# Fitting a minibinder to the loops of a bacterial acyltransferase

This site on a bacterial acyltransferase poses a mixed chemical problem. Its loops expose aliphatic side chains, prolines and glycines, with few charges. A binder must cover the nonpolar surface while finding hydrogen-bond partners for the backbone groups it takes away from water. All structures and binding outcomes here are computed, not measured.

Target sequence: MLICHDDATRQVAPIRLGECAYVGAGAIILPGVTIGAGARIGAGAVVTRDVPAGETWVGVPARPLPRR

Starting minibinder, 93 residues: SNHHYVSISPFLGFLSKNSSKAYAALRDLVKSLKTFLDTGSKSARRAFKREYRNFMRELRRLIRRTEDPEDVEYLESNKQMLEDMFKRVLAAQ

This is the structural model for those sequences.
């Protein structure tokens, strides 16, 4: 799922999705987490921490993929 | 509208306006999930499973009394994805 614009969301502990972030099917994003611009979240990942821009994170809990 | 992932923050916001019990139970579930993922301990696993059952009970009660079809769809979608998450978390640990 590619997300290339901000969606207004209800605010309790907001998450922030950066421009052109990609969030895989079934992912769970915990409160207060920022997904940086161009970041990619693997399918089914559980994201408990901020994901830096351009990084790909996967797994339960989500962790960075090694660089190629 | 179909969505394929769960952002917990907006879901908490919806619950805070619609069910104080479901809101509190989701907060407790999130806390227990973080503890279980951090520690992997048997006691944290039991607490996570307990909080999951508590939340699902309150969520089902909320769904039963919810009249707006769009709200029901939103609640059911989040419920399904959290059920799937529960299985993945237990399998991964």

At the start, binder His4, Val6 and Ile8 make backbone hydrogen bonds with target Gly26, Ala27 and Ile29. Helix 2 covers target Leu30, Pro31 and Pro61, and helix 4 meets target Ile28, Gly44 and Val60. Each variant is built on, and compared with, the baseline: the best design so far.

## Helix 2 and its neighbours

With L33M+M81R, predicted affinity is lower. Binder Met33 rests more fully on target Leu30 than leucine does, but binder Val30 loses that contact. Binder Arg81, like methionine, only grazes target Ile28, and may bring an unpaired charge near nonpolar surface.

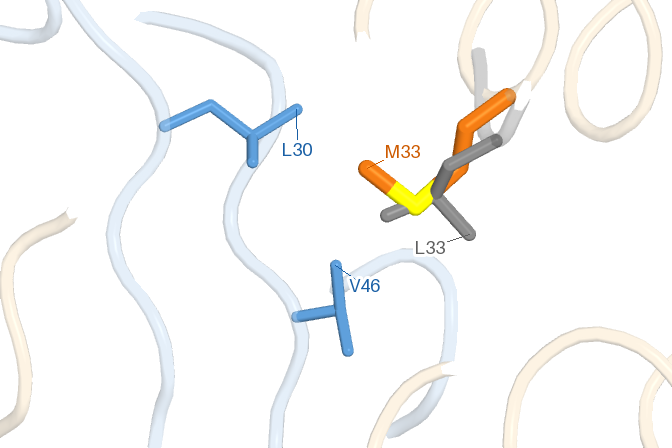
L33M beside target Leu30 and Val46, with the old side chain gray, the new one orange and target residues blue. Throughout, dashed lines are the polar contacts of just the one model drawn; only those that persist from model to model count as bonds in the text.

G13R+L37Q+V89I makes the modelled interaction much weaker. Binder Arg13 adds a hydrogen bond to the backbone of target Ala13, while positions 37 and 89 keep their target partners, Pro61 and Val60. A polar amide may suit the proline ring less well than leucine, though no edit is isolated.

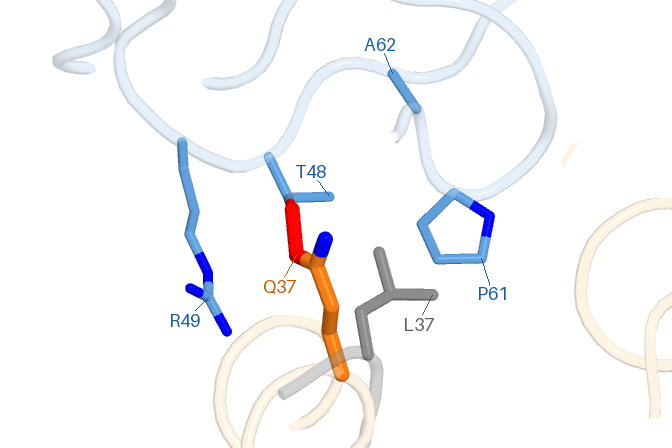
L37Q near target Thr48, Arg49 and Pro61, with the old binder laid onto the new pose.

S7D+V30I+M81N is predicted to improve binding. Binder position 7 stays against target Ile15, and position 81 still skims target Ile28. Binder Ile30 keeps target Pro31 but gives up target Leu30, which binder Leu33 now covers. Binder Gln93 also bonds to the backbone of target Val60. No single cause stands out, and all three edits enter the baseline.

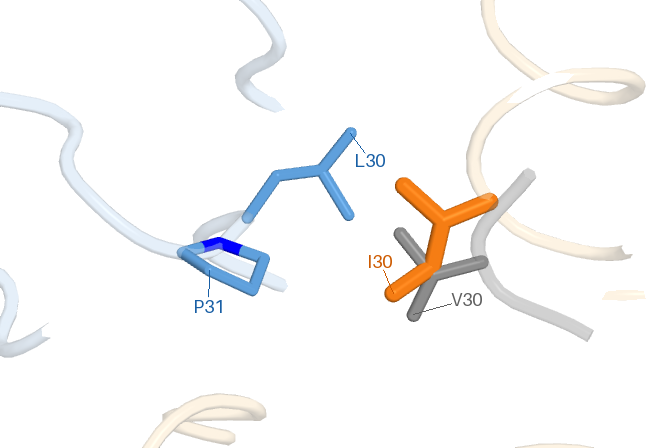
V30I beside target Leu30 and Pro31.

D7F+D38N is inferior by the score. Binder position 7 moves from target Ile15 to Ile29, and neutralizing binder Asp38 removes its salt bridge with target Arg49. The lost charge pair is a plausible cost.

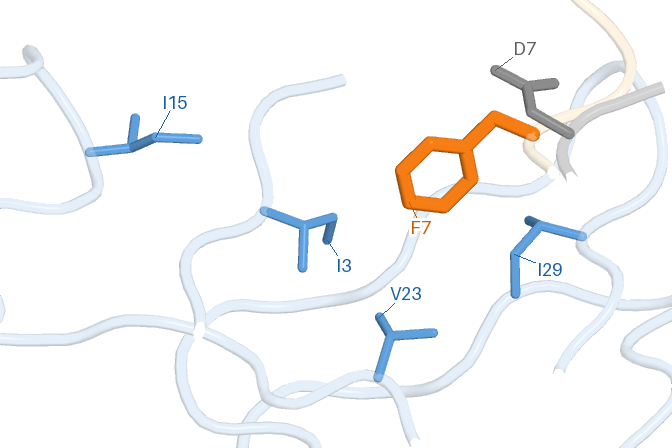
D7F among target Ile15, Val23 and Ile29.

I30M+K34E is less likely to bind, by the model. Binder position 30 trades target Pro31 for Leu30, which position 34 touches before and after its charge reversal. These contacts do not explain the decline.

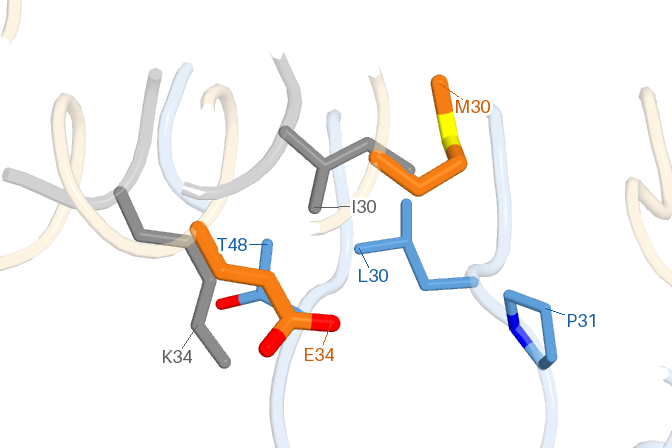
I30M+K34E near target Leu30, Pro31 and Thr48.

## Around target Val60 and Pro61

For L33R+L37I+A92G, predicted affinity is far lower. The original side chains lie against target Leu30, Val60 and Pro61, but the variant cannot be placed reliably, so its contacts are unknown. Burying a charge or loosening helix 4 with glycine could contribute.

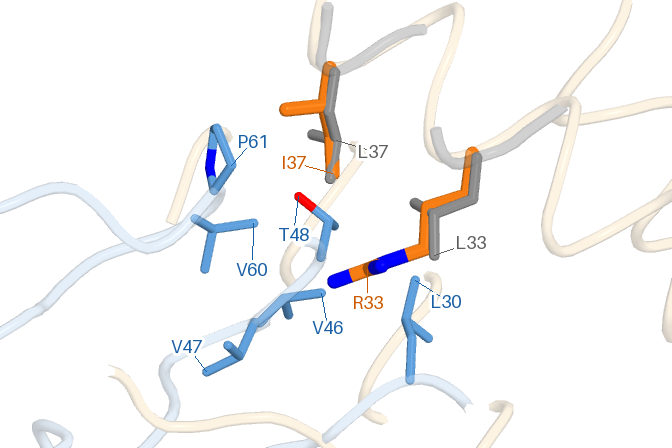
L33R+L37I near target Leu30, Val60 and Pro61, with the variant laid onto the earlier design's pose.

L37F+E83K+R88A leaves predicted binding about the same. Binder Phe37 extends leucine's reach from target Val60 and Pro61 to Val46 and Thr48, while position 83 stays off the interface. Binder Ala88 loses arginine's hydrogen bonds to the backbone of target Gly26 and Gly44. Gains and losses may cancel, or both may be small.

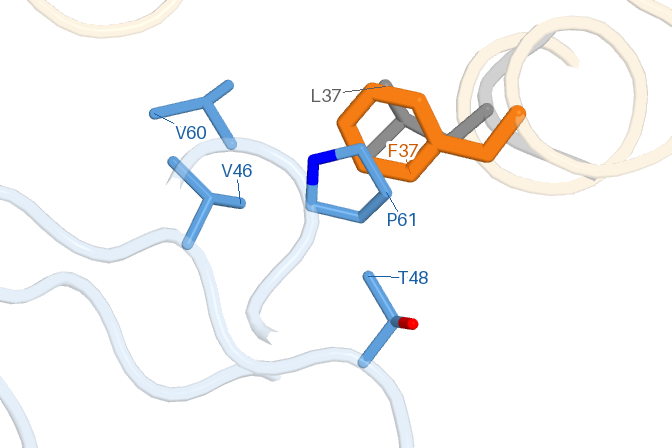
L37F among target Val46, Thr48, Val60 and Pro61.

The modelled interaction gets weaker with L37R+D38S. Binder Arg37 keeps target Pro61 and adds hydrogen bonds to target Thr48, Ala62 and Arg63. However, its charge lies near target Arg49 and Arg63, and binder Ser38 cannot form the salt bridge. Unfavorable electrostatics probably outweigh the new bonds.

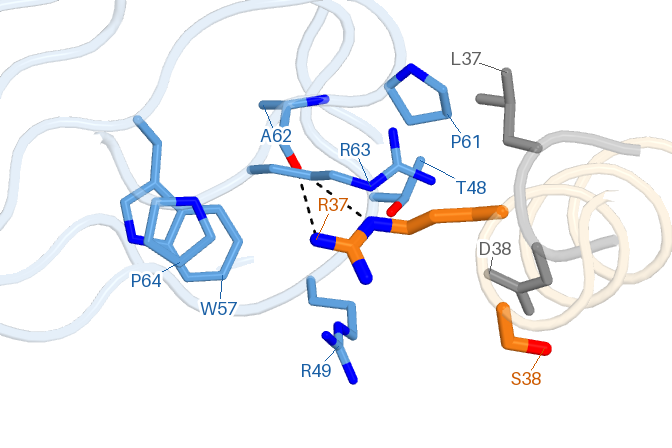
L37R+D38S near target Thr48, Arg49, Pro61 and Arg63.

L33V+D38K+R88H is predicted to impair binding. The shorter binder Val33 hardly reaches target Leu30, and binder His88 bonds to target Gly44 but no longer to Gly26. Binder Lys38 forfeits the pairing with target Arg49. Each replacement of Asp38 accompanies a decline, suggesting that the acid is useful.

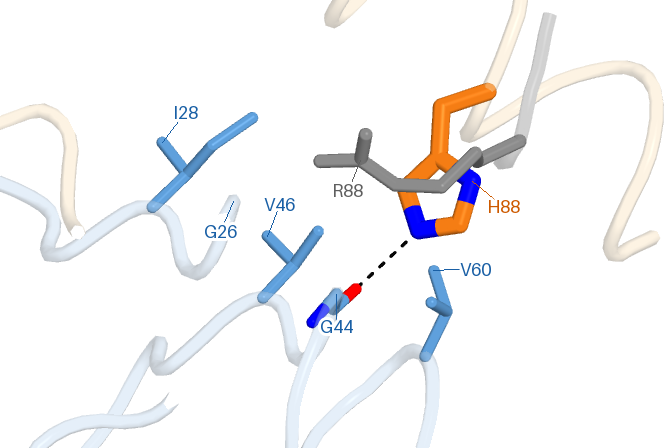
R88H near target Gly26, Gly44 and Val60.

## The binder's N-terminal loop and first helices

Predicted affinity is essentially unchanged by H4R+A92S. Binder position 4 loses its backbone bond to target Ala25 but keeps the one to Gly26, which needs no particular side chain. Binder Ser92 stays on target Val60 and adds a hydrogen bond to its backbone.

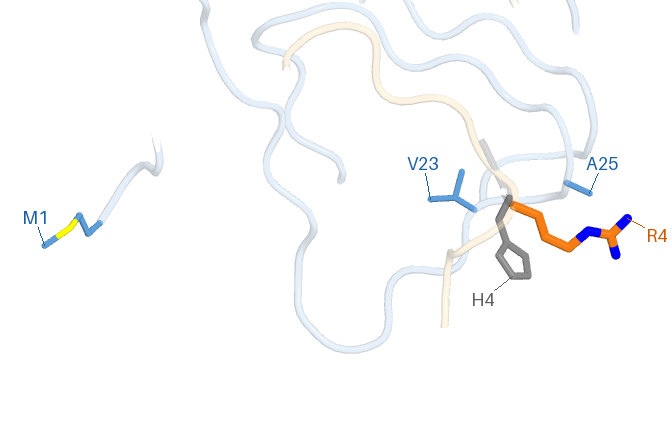
H4R near target Met1, Val23 and Ala25.

Y5R+V6R+L37N is far inferior by the score. Binder Tyr5 nestles against target Val23, Ala27 and Ile29, whereas Arg5 only brushes the surface. Binder Arg6 and Asn37 find new hydrogen bonds, but position 6 leaves target Ile28, and binder His4 and Ile8 lose backbone bonds. The arginines probably disturb the loop's alignment with the target.

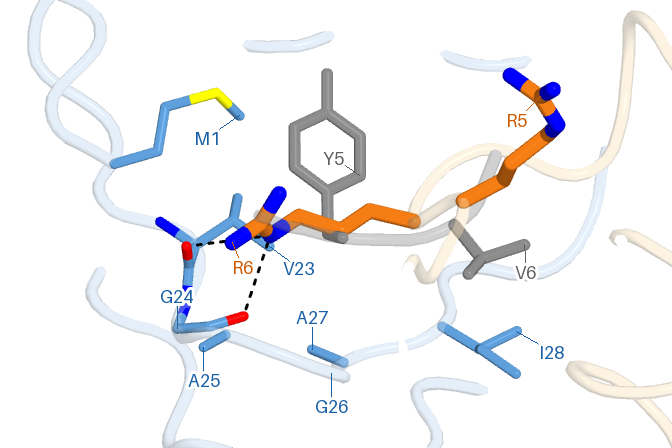
Y5R+V6R along target Val23 through Ile28.

With S16G+S20D, the modelled interaction gets stronger. Neither serine has a lasting target contact. Binder Asp20 now forms a salt bridge with target Arg10, which binder Gly16 lightly touches. The charge pair is the likelier cause, although the edits are not separated. Both join the baseline.

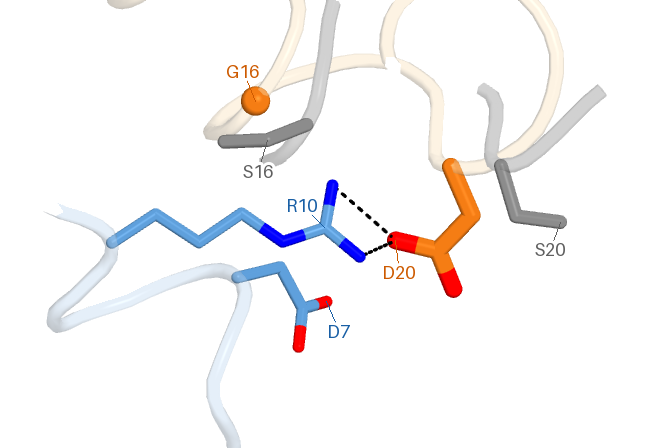
S16G+S20D near target Asp7 and Arg10.

H4Q+P10K+F11L is more likely to bind, by the model. Binder Gln4 keeps the backbone bond to target Gly26, and positions 10 and 11 remain out of steady contact. Nearby, binder Ile8 gains packing against target Ile29 and Leu30, and binder Ser9 against target Pro14. Replacing proline may let helix 1 settle differently. All three edits are carried forward.

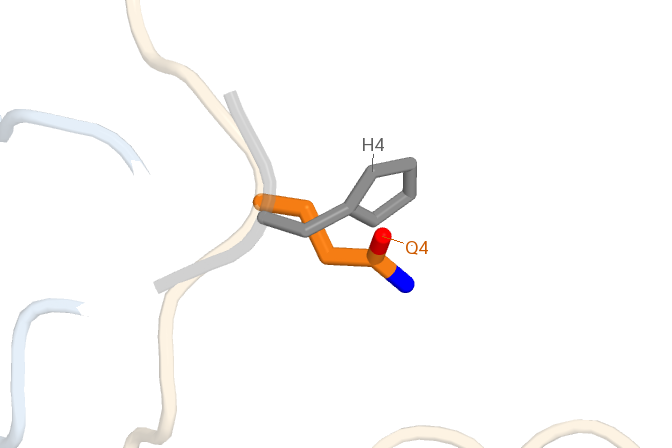
H4Q, with no target residue close enough to be drawn.

## Across the interface, from target Arg10 to Gly44

S9Q+K34F+R88G is predicted to impair binding severely. Binder position 9 leaves target Ala13 and Pro14 for Arg16, Pro31 and Gly32. Binder Phe34 adds target Thr48 to its Leu30 contact, binder Gly88 loses touch with the target, and the salt bridge to target Arg10 disappears. A displaced helix 1 is one possible explanation.

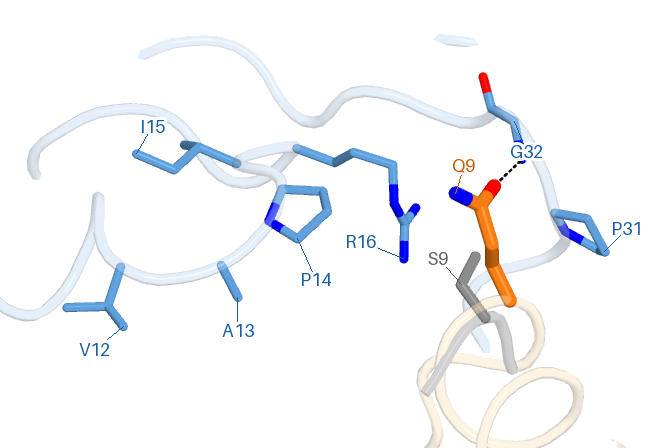
S9Q among target Ala13, Pro14, Arg16 and Pro31.

H3K+R88A is about level with the baseline by the score. Binder position 3 loses a glancing contact with target Ala25, and position 88 again loses its bonds to target Gly26 and Gly44. Both Ala88 variants hold steady, so those bonds appear dispensable and are unlikely alone to explain the Gly88 variant's decline.

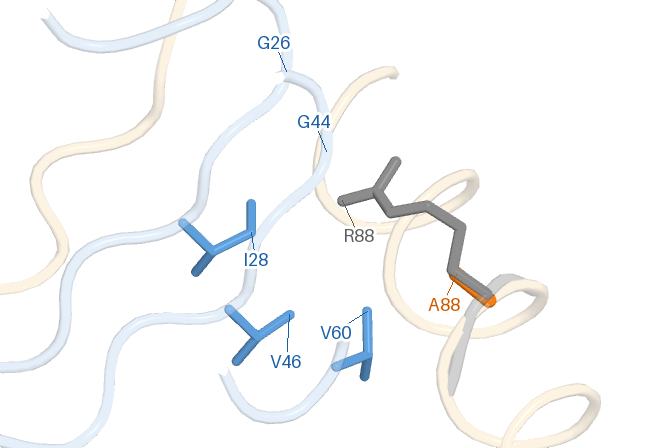
R88A near target Gly26, Gly44 and Val60.

V6H+S9N+L33M gives much lower predicted affinity. Binder Asn9 keeps the bond to target Ala13, and binder Met33 gains packing on target Leu30. Yet binder positions 6 and 8 both lose their backbone bonds to target Ile29. As with Arg6, a larger polar replacement for valine may disrupt the backbone pairing.

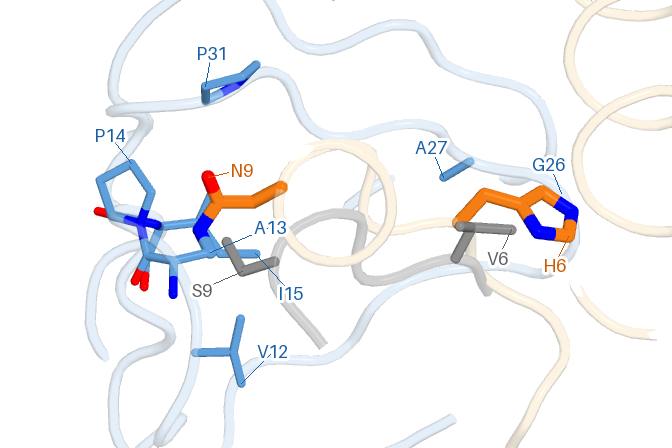
V6H+S9N near target Ala13, Pro14, Gly26 and Ala27.

By the model, L12I+Y23R+I30F is far less likely to bind. Binder Ile12 loses leucine's contact with target Val12, while binder Phe30 reaches target Ile28 as well as Leu30. Replacing binder Tyr23 removes its packing on target Arg10, and binder Gly16 and Asp20 lose their bonds to that arginine too. Repulsion from the new positive charge may be responsible.

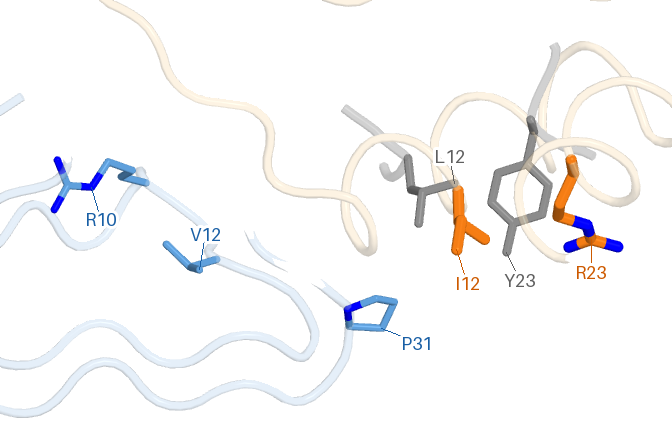
L12I+Y23R near target Arg10, Val12 and Pro31.

## The whole interface

The best design carries H4Q+S7D+P10K+F11L+S16G+S20D+V30I+M81N. Its predicted affinity is far higher than the starting design's, and its interface is modelled with confidence.

Final sequence: SNHQYVDISKLLGFLGKNSDKAYAALRDLIKSLKTFLDTGSKSARRAFKREYRNFMRELRRLIRRTEDPEDVEYLESNKQNLEDMFKRVLAAQ

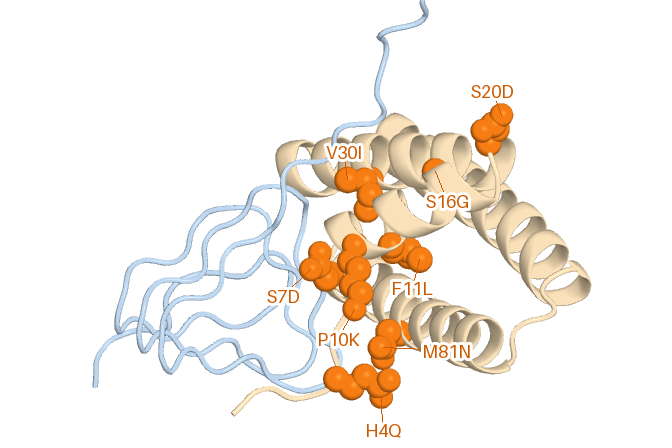
The final complex, with the target pale blue, the binder pale orange and side chains that differ from the start as orange spheres.

Because the edits come in groups, preferences at single positions are inferences. The predictions favor aromatic Tyr5 and branched aliphatic Val6 and Ile8 on the binder, combining packing with backbone bonds along target Ala27 to Ile29. They also favor a small polar residue at binder position 9, and an acid at 20 with tyrosine at 23 to engage target Arg10. An acid at binder position 38 appears helpful, although its salt bridge is not among the final contacts.

Nonpolar side chains at binder positions 12, 30, 37, 85, 89 and 92 cover target Val12, Ile28, Leu30, Val60 and Pro61, while binder positions 4 and 88 tolerate some change. The predictions disfavor bulky polar replacements at binder positions 5 and 6, polar residues at 37, and positive charges beside the target's arginines, even when these bring extra hydrogen bonds.